# Recognition of an OsmC family protein by a minibinder

The target is a eukaryotic OsmC family protein.

Target sequence: MISSAVRRLSVRVSSAASAPNAARSPFAHTVIVGDKHRLLADEPIALGGSDSGPSPYDLLLASLGACTGMTLRMYAERKALPLLGVDVTLTHAKVYADDCAGCADKPKKIDRISRTITLHGPELSAEQRKRLLQIADMCPVHRTLEASAKVVTQLAPN

Starting binder sequence: DEDNKVLKREEFIVLGKKGRPRLMVLDFKKSGRVRVSVYADKSKKKLLSSWTMPEAQIGLFRSAQDLYEVLFPDDD

A model of the two together, with the target as the first chain:
């Protein structure tokens, strides 16, 4: 683990910090990163939220998109590629697995994240574009989402 | 140059293609840049690759192996 290069910020998500709006929007939460960055998380009005901020899955997609773009720009700088900018568009859906030979009764649904990358760079060759696509798969958030992660849960002391 | 002063050094064993072990060294400079050097082994007698980058870019990675693979995917 790269200890001194890795930012060791915590993320705190609190409904108590949004108390004035909590009775009107039970999904609104304040997200605080490292006592420095603040945003709201919420849900669409159609789902009973107040649409005051992105949903949990919007934040998941945003983390993948940001990591993808940052990794591509870093690689392009490393190789002096003529990349001018990156746009990443992401969607999520539950889909049935195409082949579920191990399913006892019914096909299982899996999470499919679709990622579309726009590379801004008229001087990029076809080979360079192909390489950048391969590098996108190497971004750390992509690898974390495809690896087994363990969530450990505890209650804070009173 | 004071900006080239190394404040911290971290060293990692990384695996190249075909599982070949190599030494990756991160020199964190006072300037806020990091020199990443890859040697053939722990003796540091043969430098294979090096690159200097802002420390913020290092912070994208939790794994030395992942960083090595993005920076030097063509090593071998």
């Amino acid at each position: 683990m790269i200890s001194s290069a890795v930012r060791r910020l915590s993320v705190r998500v609190s409904s108590a910090a949004s108390a004035p709006n909590a009775a009107r929007s039970p999904f609104a939460h304040t997200v605080i990163v490292g006592d420095k960055h603040r945003l709201l998380a919420d849900e669409p009005i159609a789902l009973g939220g107040s649409d005051s901020g992105p949903s949990p899955y919007d934040l998941l997609l945003a983390s993948l998109g940001a990591c993808t773009g940052m990794t591509l720009r870093m690689y392009a700088e490393r190789k002096a590629l003529p990349l001018l900018g990156v746009d990443v568009t992401l969607t999520h859906a539950k889909v049935y697995a195409d082949d579920c030979a191990g399913c006892a009764d019914k096909p299982k649904k899996i999470d499919r994240i679709s990622r579309t990358i726009t590379l801004h760079g008229p001087e990029l060759s076809a080979e360079q574009r192909k390489r950048l696509l391969q590098i996108a798969d190497m971004c750390p958030v992509h690898r974390t989402l495809e690896a087994s992660a363990k969530v450990v849960t505890q209650l804070a002391p009173n | 140059d004071e900006d080239n002063k190394v404040l911290k050094r971290e060293e990692f064993i990384v695996l190249g293609k075909k599982g070949r072990p190599r030494l990756m060294v991160l020199d964190f400079k006072k300037s806020g840049r990091v020199r990443v050097s890859v040697y053939a082994d722990k003796s540091k007698k043969k430098l294979l690759s090096s690159w200097t980058m802002p420390e913020a870019q290092i912070g994208l990675f939790r794994s030395a192996q992942d960083l090595y693979e993005v920076l030097f995917p063509d090593d071998d």

All structures here are computer models of the binder with its target, and all binding outcomes are predicted from them rather than measured.

## The binder's second helix and strands

The first step, L26M/E69L/D74F, comes out behind the starting design in the prediction. Originally, binder L26 in the second strand rests against target I2. In the binder's second helix, E69 forms a salt bridge with target R143, and D74 pairs with target K79 and R131. Losing both carboxylates is a plausible cost, but the variant cannot be placed reliably on the target, so its contacts are unknown.

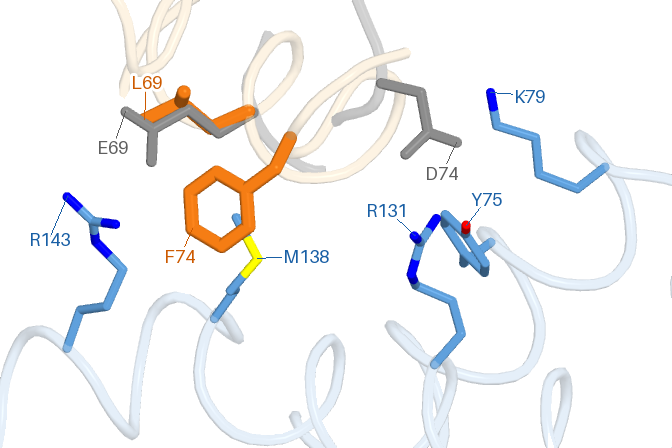
E69L and D74F near target Y75, K79, R131, M138 and R143, with old side chains in gray, new ones in orange and target residues in blue. These views use one predicted model apiece and draw its polar contacts as dashes; only those that persist from model to model count as bonds in the text.

With D66M/E69A/L71Q, computed binding goes down sharply from the start. Binder D66 and E69 both pair with target R143 in the starting design, while the backbone of binder L71 hydrogen bonds to target R78. The variant has no dependable modelled position. Leaving the target's R143 without either acidic partner may matter, as may making position 71 polar.

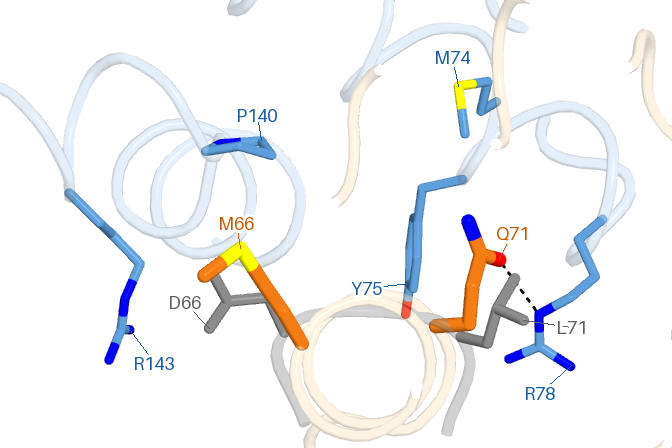
L71Q and D66M with target M74, Y75, R78, P140 and R143.

L26N/W51D/D74V is predicted to be harmful. It puts polar groups where binder L26 meets target I2 and where binder W51, in the fourth strand, lies against target E77 and R78. It also removes the acid at position 74. The resulting complex is too uncertain to show which change matters.

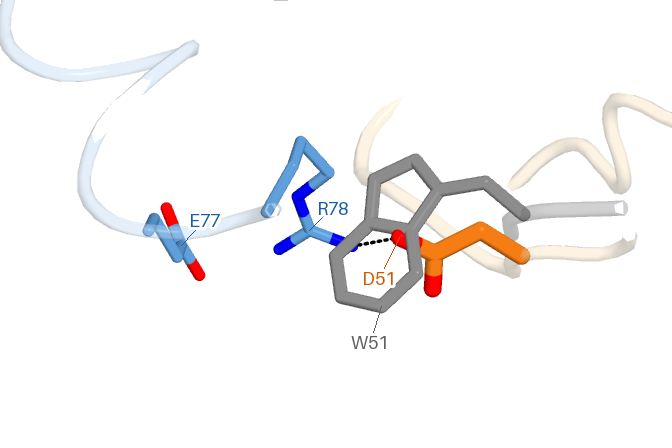
W51D beside target E77 and R78.

K8E/F28V also lowers computed binding, so the starting design remains the current lead. Binder K8, in the first strand, touches S4 in the target's N-terminal loop, and binder F28, in the second strand, covers target S4 and A5. Reversing a charge and shrinking a ring may loosen the hold on this loop, although no trustworthy arrangement emerges to confirm it.

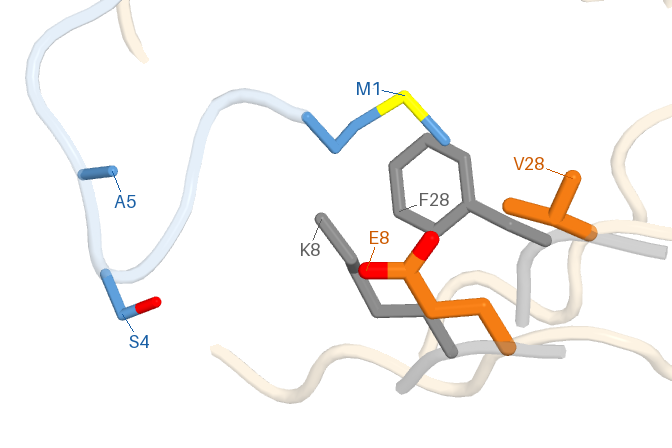
K8E and F28V with target M1, S4 and A5.

## The target's methionine patch and N-terminal loop

E55R/L60F comes out ahead in the prediction and becomes the current lead. Both substitutions lie in the binder's first helix. Where L60 reaches only target M70, F60 lies against target C67, M70, T71, M74 and P140. Position 55 merely grazes the target before and after. The broad ring's fit to a largely nonpolar patch is the likelier explanation, though the substitutions are not tested separately and a few other contacts shift.

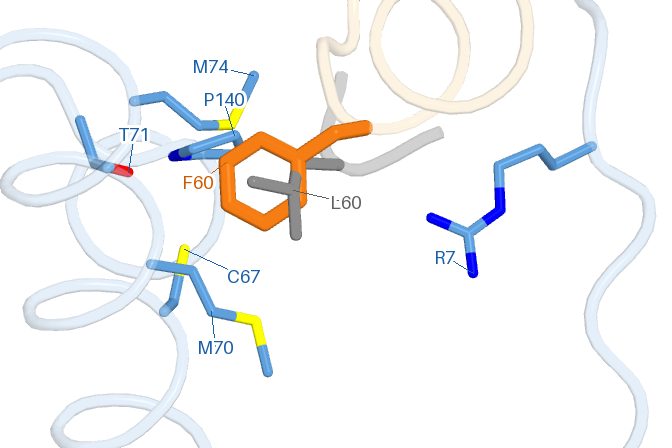
L60F among target R7, C67, M70, T71, M74 and P140.

Adding L26F/R55K/D75F makes computed binding go up, and all three substitutions are carried forward. Binder K55 hydrogen bonds to the backbone of target S4 and rests on target A5. Binder F26 keeps the leucine's contact with target I2, which binder F28 now touches too. F75, in the binder's second helix, has no persistent partner in this model. A closer fit around the target's N-terminal loop may account for the gain.

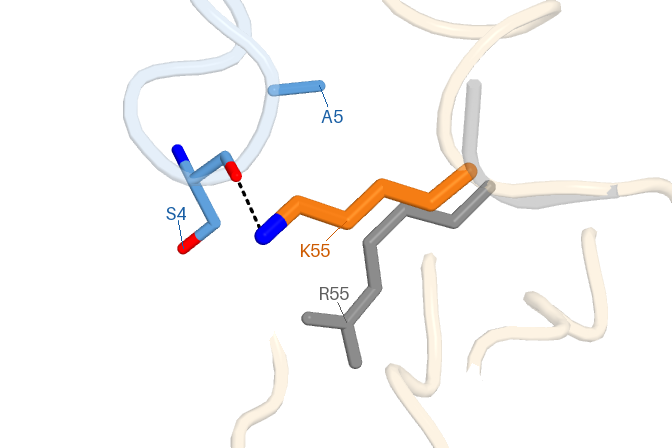
R55K beside target S4 and A5.

K8V/E10W falls behind the current lead in the prediction. Binder E10, in the first strand, makes hydrogen bonds to target S3 and S4, including their backbone, and binder K8 also bonds to that S4. W10 lies against target I2 and A5 without these bonds, and V8 makes no lasting contact. Binder K55 loses its backbone bond as well. Added nonpolar surface seems a poor exchange for this polar network.

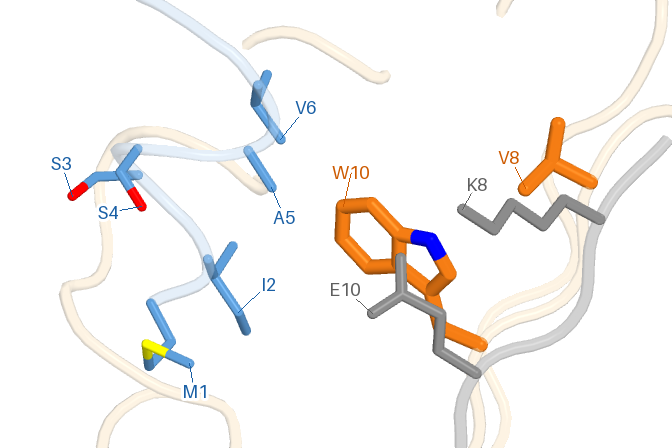
E10W and K8V along target M1, I2, S3, S4, A5 and V6.

F60Y/F72H is predicted to be very harmful. Binder Y60 retains most of the phenylalanine's packing and adds hydrogen bonds to target R8, C67 and T71. Position 72, in the binder's second helix, only trades a glancing contact with target R78 for one with K79. The contacts do not readily explain so large a drop. One possibility is that burying a hydroxyl in this patch costs more than its hydrogen bonds return.

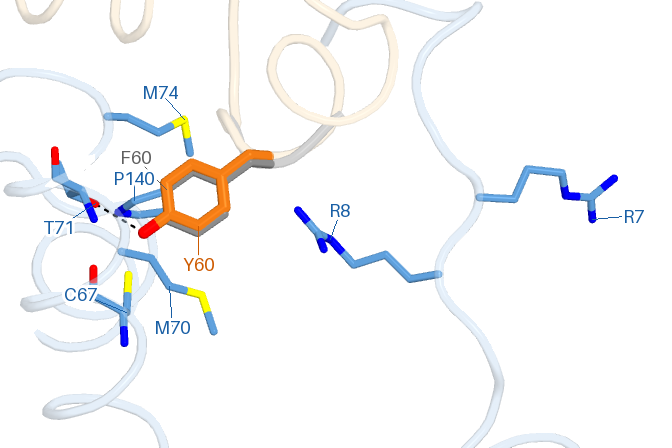
F60Y among target R7, R8, C67, M70, T71, M74 and P140.

## Around target K79 and R131

The single substitution P73E raises computed binding and joins the current lead. Binder P73, in the second helix, only leans against target R131, whereas E73 forms a salt bridge with it. Nearby, binder D74 gains a hydrogen bond and packing with target Y75, and binder L71 reaches target M74. Charge pairing probably helps, and removing proline's backbone constraint may let the neighbours settle closer.

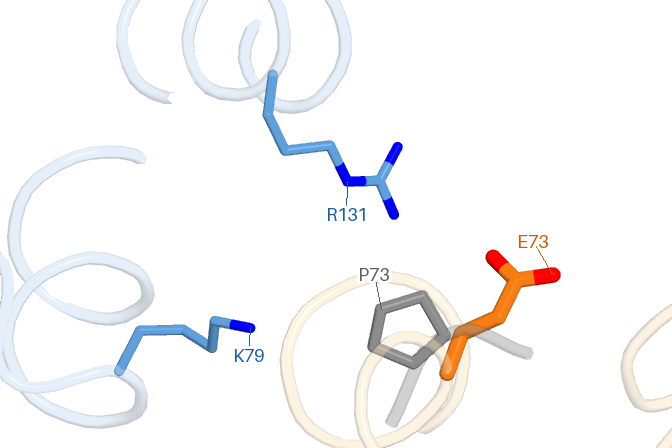
P73E beside target K79 and R131.

D74L, also made alone, comes out far behind in the prediction. Binder D74 bridges target K79 and R131 and hydrogen bonds to target Y75. Leucine keeps only a packing contact with the target's K79, and the salt bridge from binder E73 disappears too. This site appears to need the aspartate's charge and hydrogen bonding, consistent with the earlier steps that include D74F and D74V.

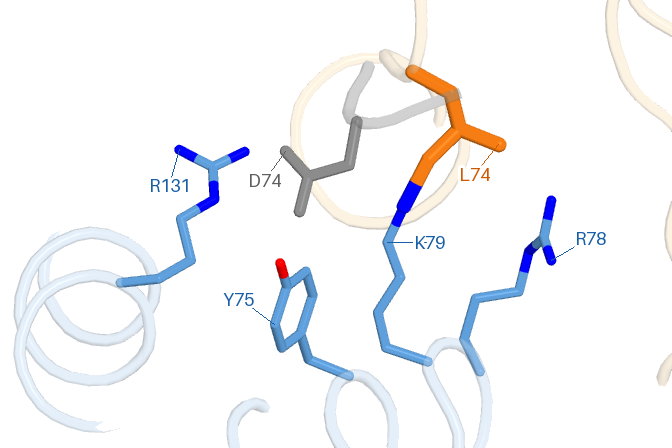
D74L with target Y75, R78, K79 and R131.

## Aromatic side chains facing target M74 and I2

Computed binding drops steeply with F28V/F60S. Binder F28 covers target I2, S4 and A5, but valine only brushes S4. Binder F60 spans the patch around target M70 and M74, which serine hardly reaches. Binder E10 also loses its hydrogen bonds to target S4. The smaller side chains probably leave two surfaces poorly covered, and their shares of the loss cannot be separated.

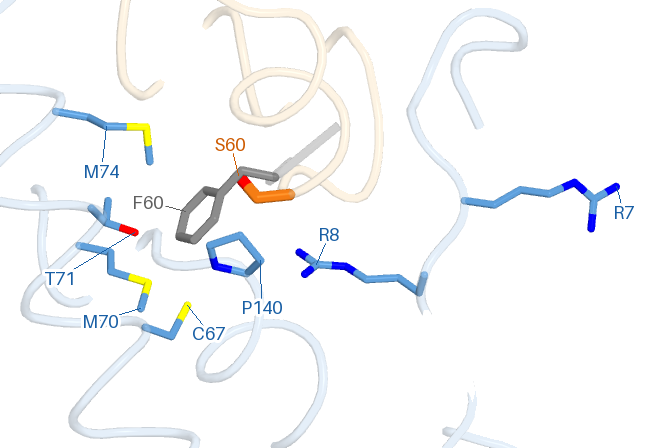
F60S among target R7, R8, C67, M70, T71, M74 and P140.

The pair F12V/F72M is predicted to do substantial harm. In the binder's first strand, F12 sits against target M1 and I2, and valine holds neither contact. Binder position 72 stays at the fringe of target R78 with either side chain. Loss of the ring at position 12 is therefore the more evident cause, though it is not isolated.

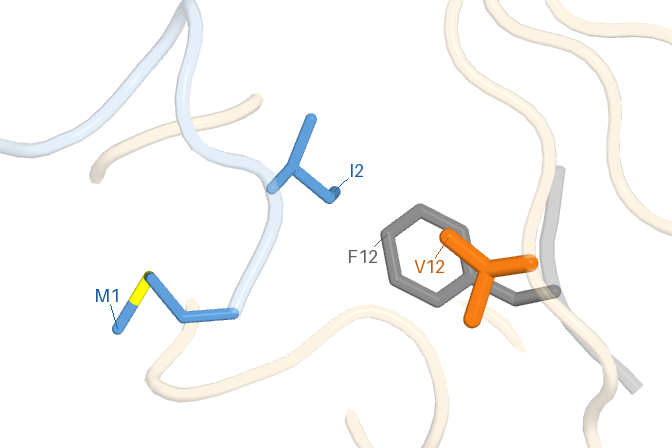
F12V beside target M1 and I2.

## The binder's second helix against the target's helices

E73D makes computed binding go down. Binder D73 still pairs with target R131 and even adds a salt bridge to target K79. However, binder D74 loses its contacts with target Y75, and binder V70 leaves target T71. The shorter acid may reach its partners at the expense of its neighbours' fit, so an extra salt bridge need not be a net gain.

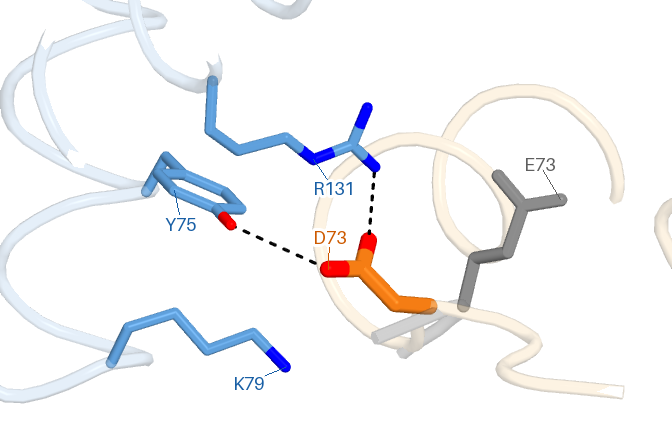
E73D with target Y75, K79 and R131.

K8R/V70A/F75M trails the current lead in the prediction. The binder's new R8 keeps the hydrogen bond to target S4. Binder M75 lies against target R78 and K79, as F75 does in the current lead. Binder A70 retains valine's contact with target M138 but loses T71, and the salt bridge from binder E73 is gone. Thinner packing beneath the second helix is one possible cause.

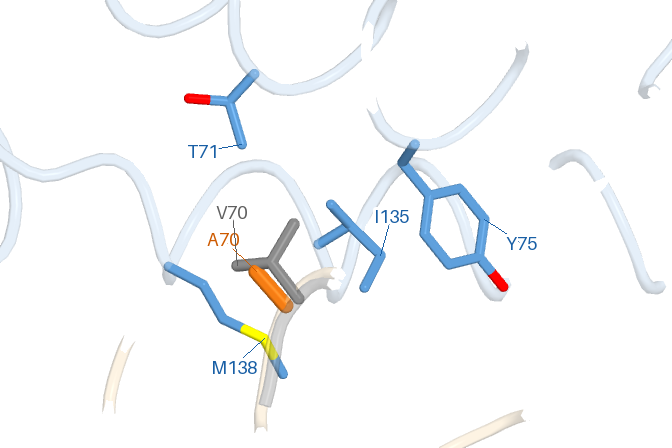
V70A among target T71, Y75, I135 and M138.

## The target's N-terminus and its R78 and K79 surface

With E10F/F26K/F75Y, the design comes out far behind in the prediction. Binder F10 loses the glutamate's hydrogen bonds to target S3 and S4, and binder K26 gives up the ring's contact with target I2. Binder Y75 only skims target K79, where F75 rests on both R78 and K79. Binder F12 and F28 lose contacts too, which suggests a broad disturbance around the target's N-terminal loop.

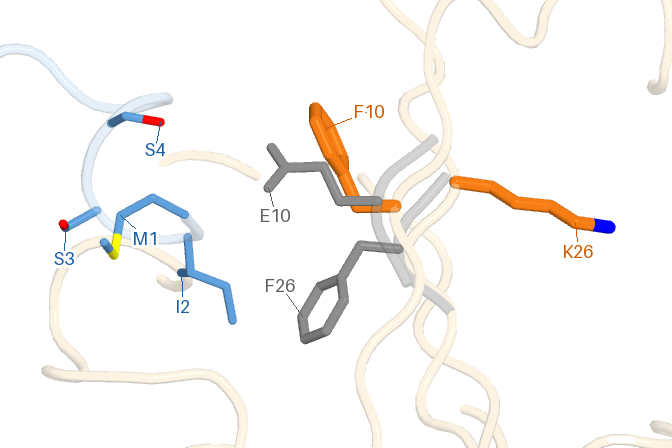
E10F and F26K with target M1, I2, S3 and S4.

K55R/F75A sends computed binding down and is not kept. Binder R55 preserves the lysine's bond to the backbone of target S4 and its contact with target A5. Binder A75 no longer reaches target R78 or K79, while binder V70 and E73 lose target T71 and R131, respectively. The pattern suggests that the ring at position 75 helps seat the second helix, although an effect of position 55 cannot be excluded.

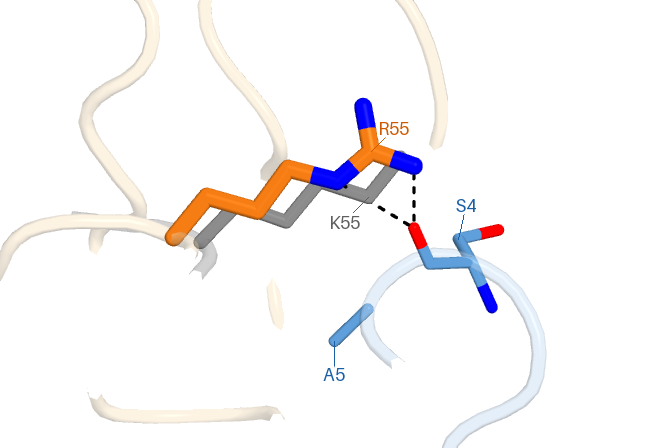
K55R beside target S4 and A5.

## The interface as a whole

The best design carries L26F/E55K/L60F/P73E/D75F. It comes out far ahead of the start in the prediction, and its interface is modelled with confidence.

Final binder sequence: DEDNKVLKREEFIVLGKKGRPRLMVFDFKKSGRVRVSVYADKSKKKLLSSWTMPKAQIGFFRSAQDLYEVLFEDFD

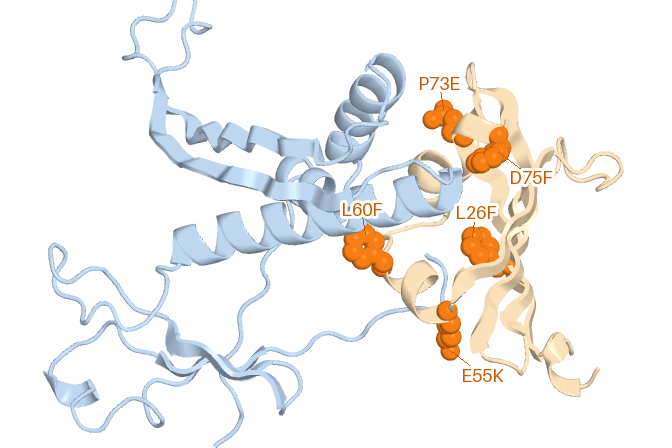
The whole final complex, with the target in pale blue, the binder in pale orange and side chains that differ from the start as orange spheres.

At the target's N-terminal loop, the predictions favor aromatic packing combined with hydrogen bonds. Binder F12, F26 and F28 gather around target I2, while binder K8, E10 and K55 supply bonds to the adjacent serines. Designs that shrink the rings at 12 or 28, make position 26 polar or exchange E10 for an aromatic residue all fall behind, though each carries other substitutions too.

At the patch around target M70, M74 and P140, the predictions favor phenylalanine at binder position 60. Designs with leucine, serine or tyrosine there fare less well, again with accompanying changes, which suggests a preference for a broad, wholly nonpolar ring.

Along the binder's second helix, the predictions favor acids facing the target's basic residues: D66 and E69 toward target R143, E73 toward target R131, and D74 toward target K79 and R131. Binder V70 and F75 add nonpolar packing beside them. The single substitutions give the clearest guidance for predicted binding: prefer glutamate to proline or aspartate at position 73, and avoid trading the aspartate at 74 for a hydrophobic side chain such as leucine.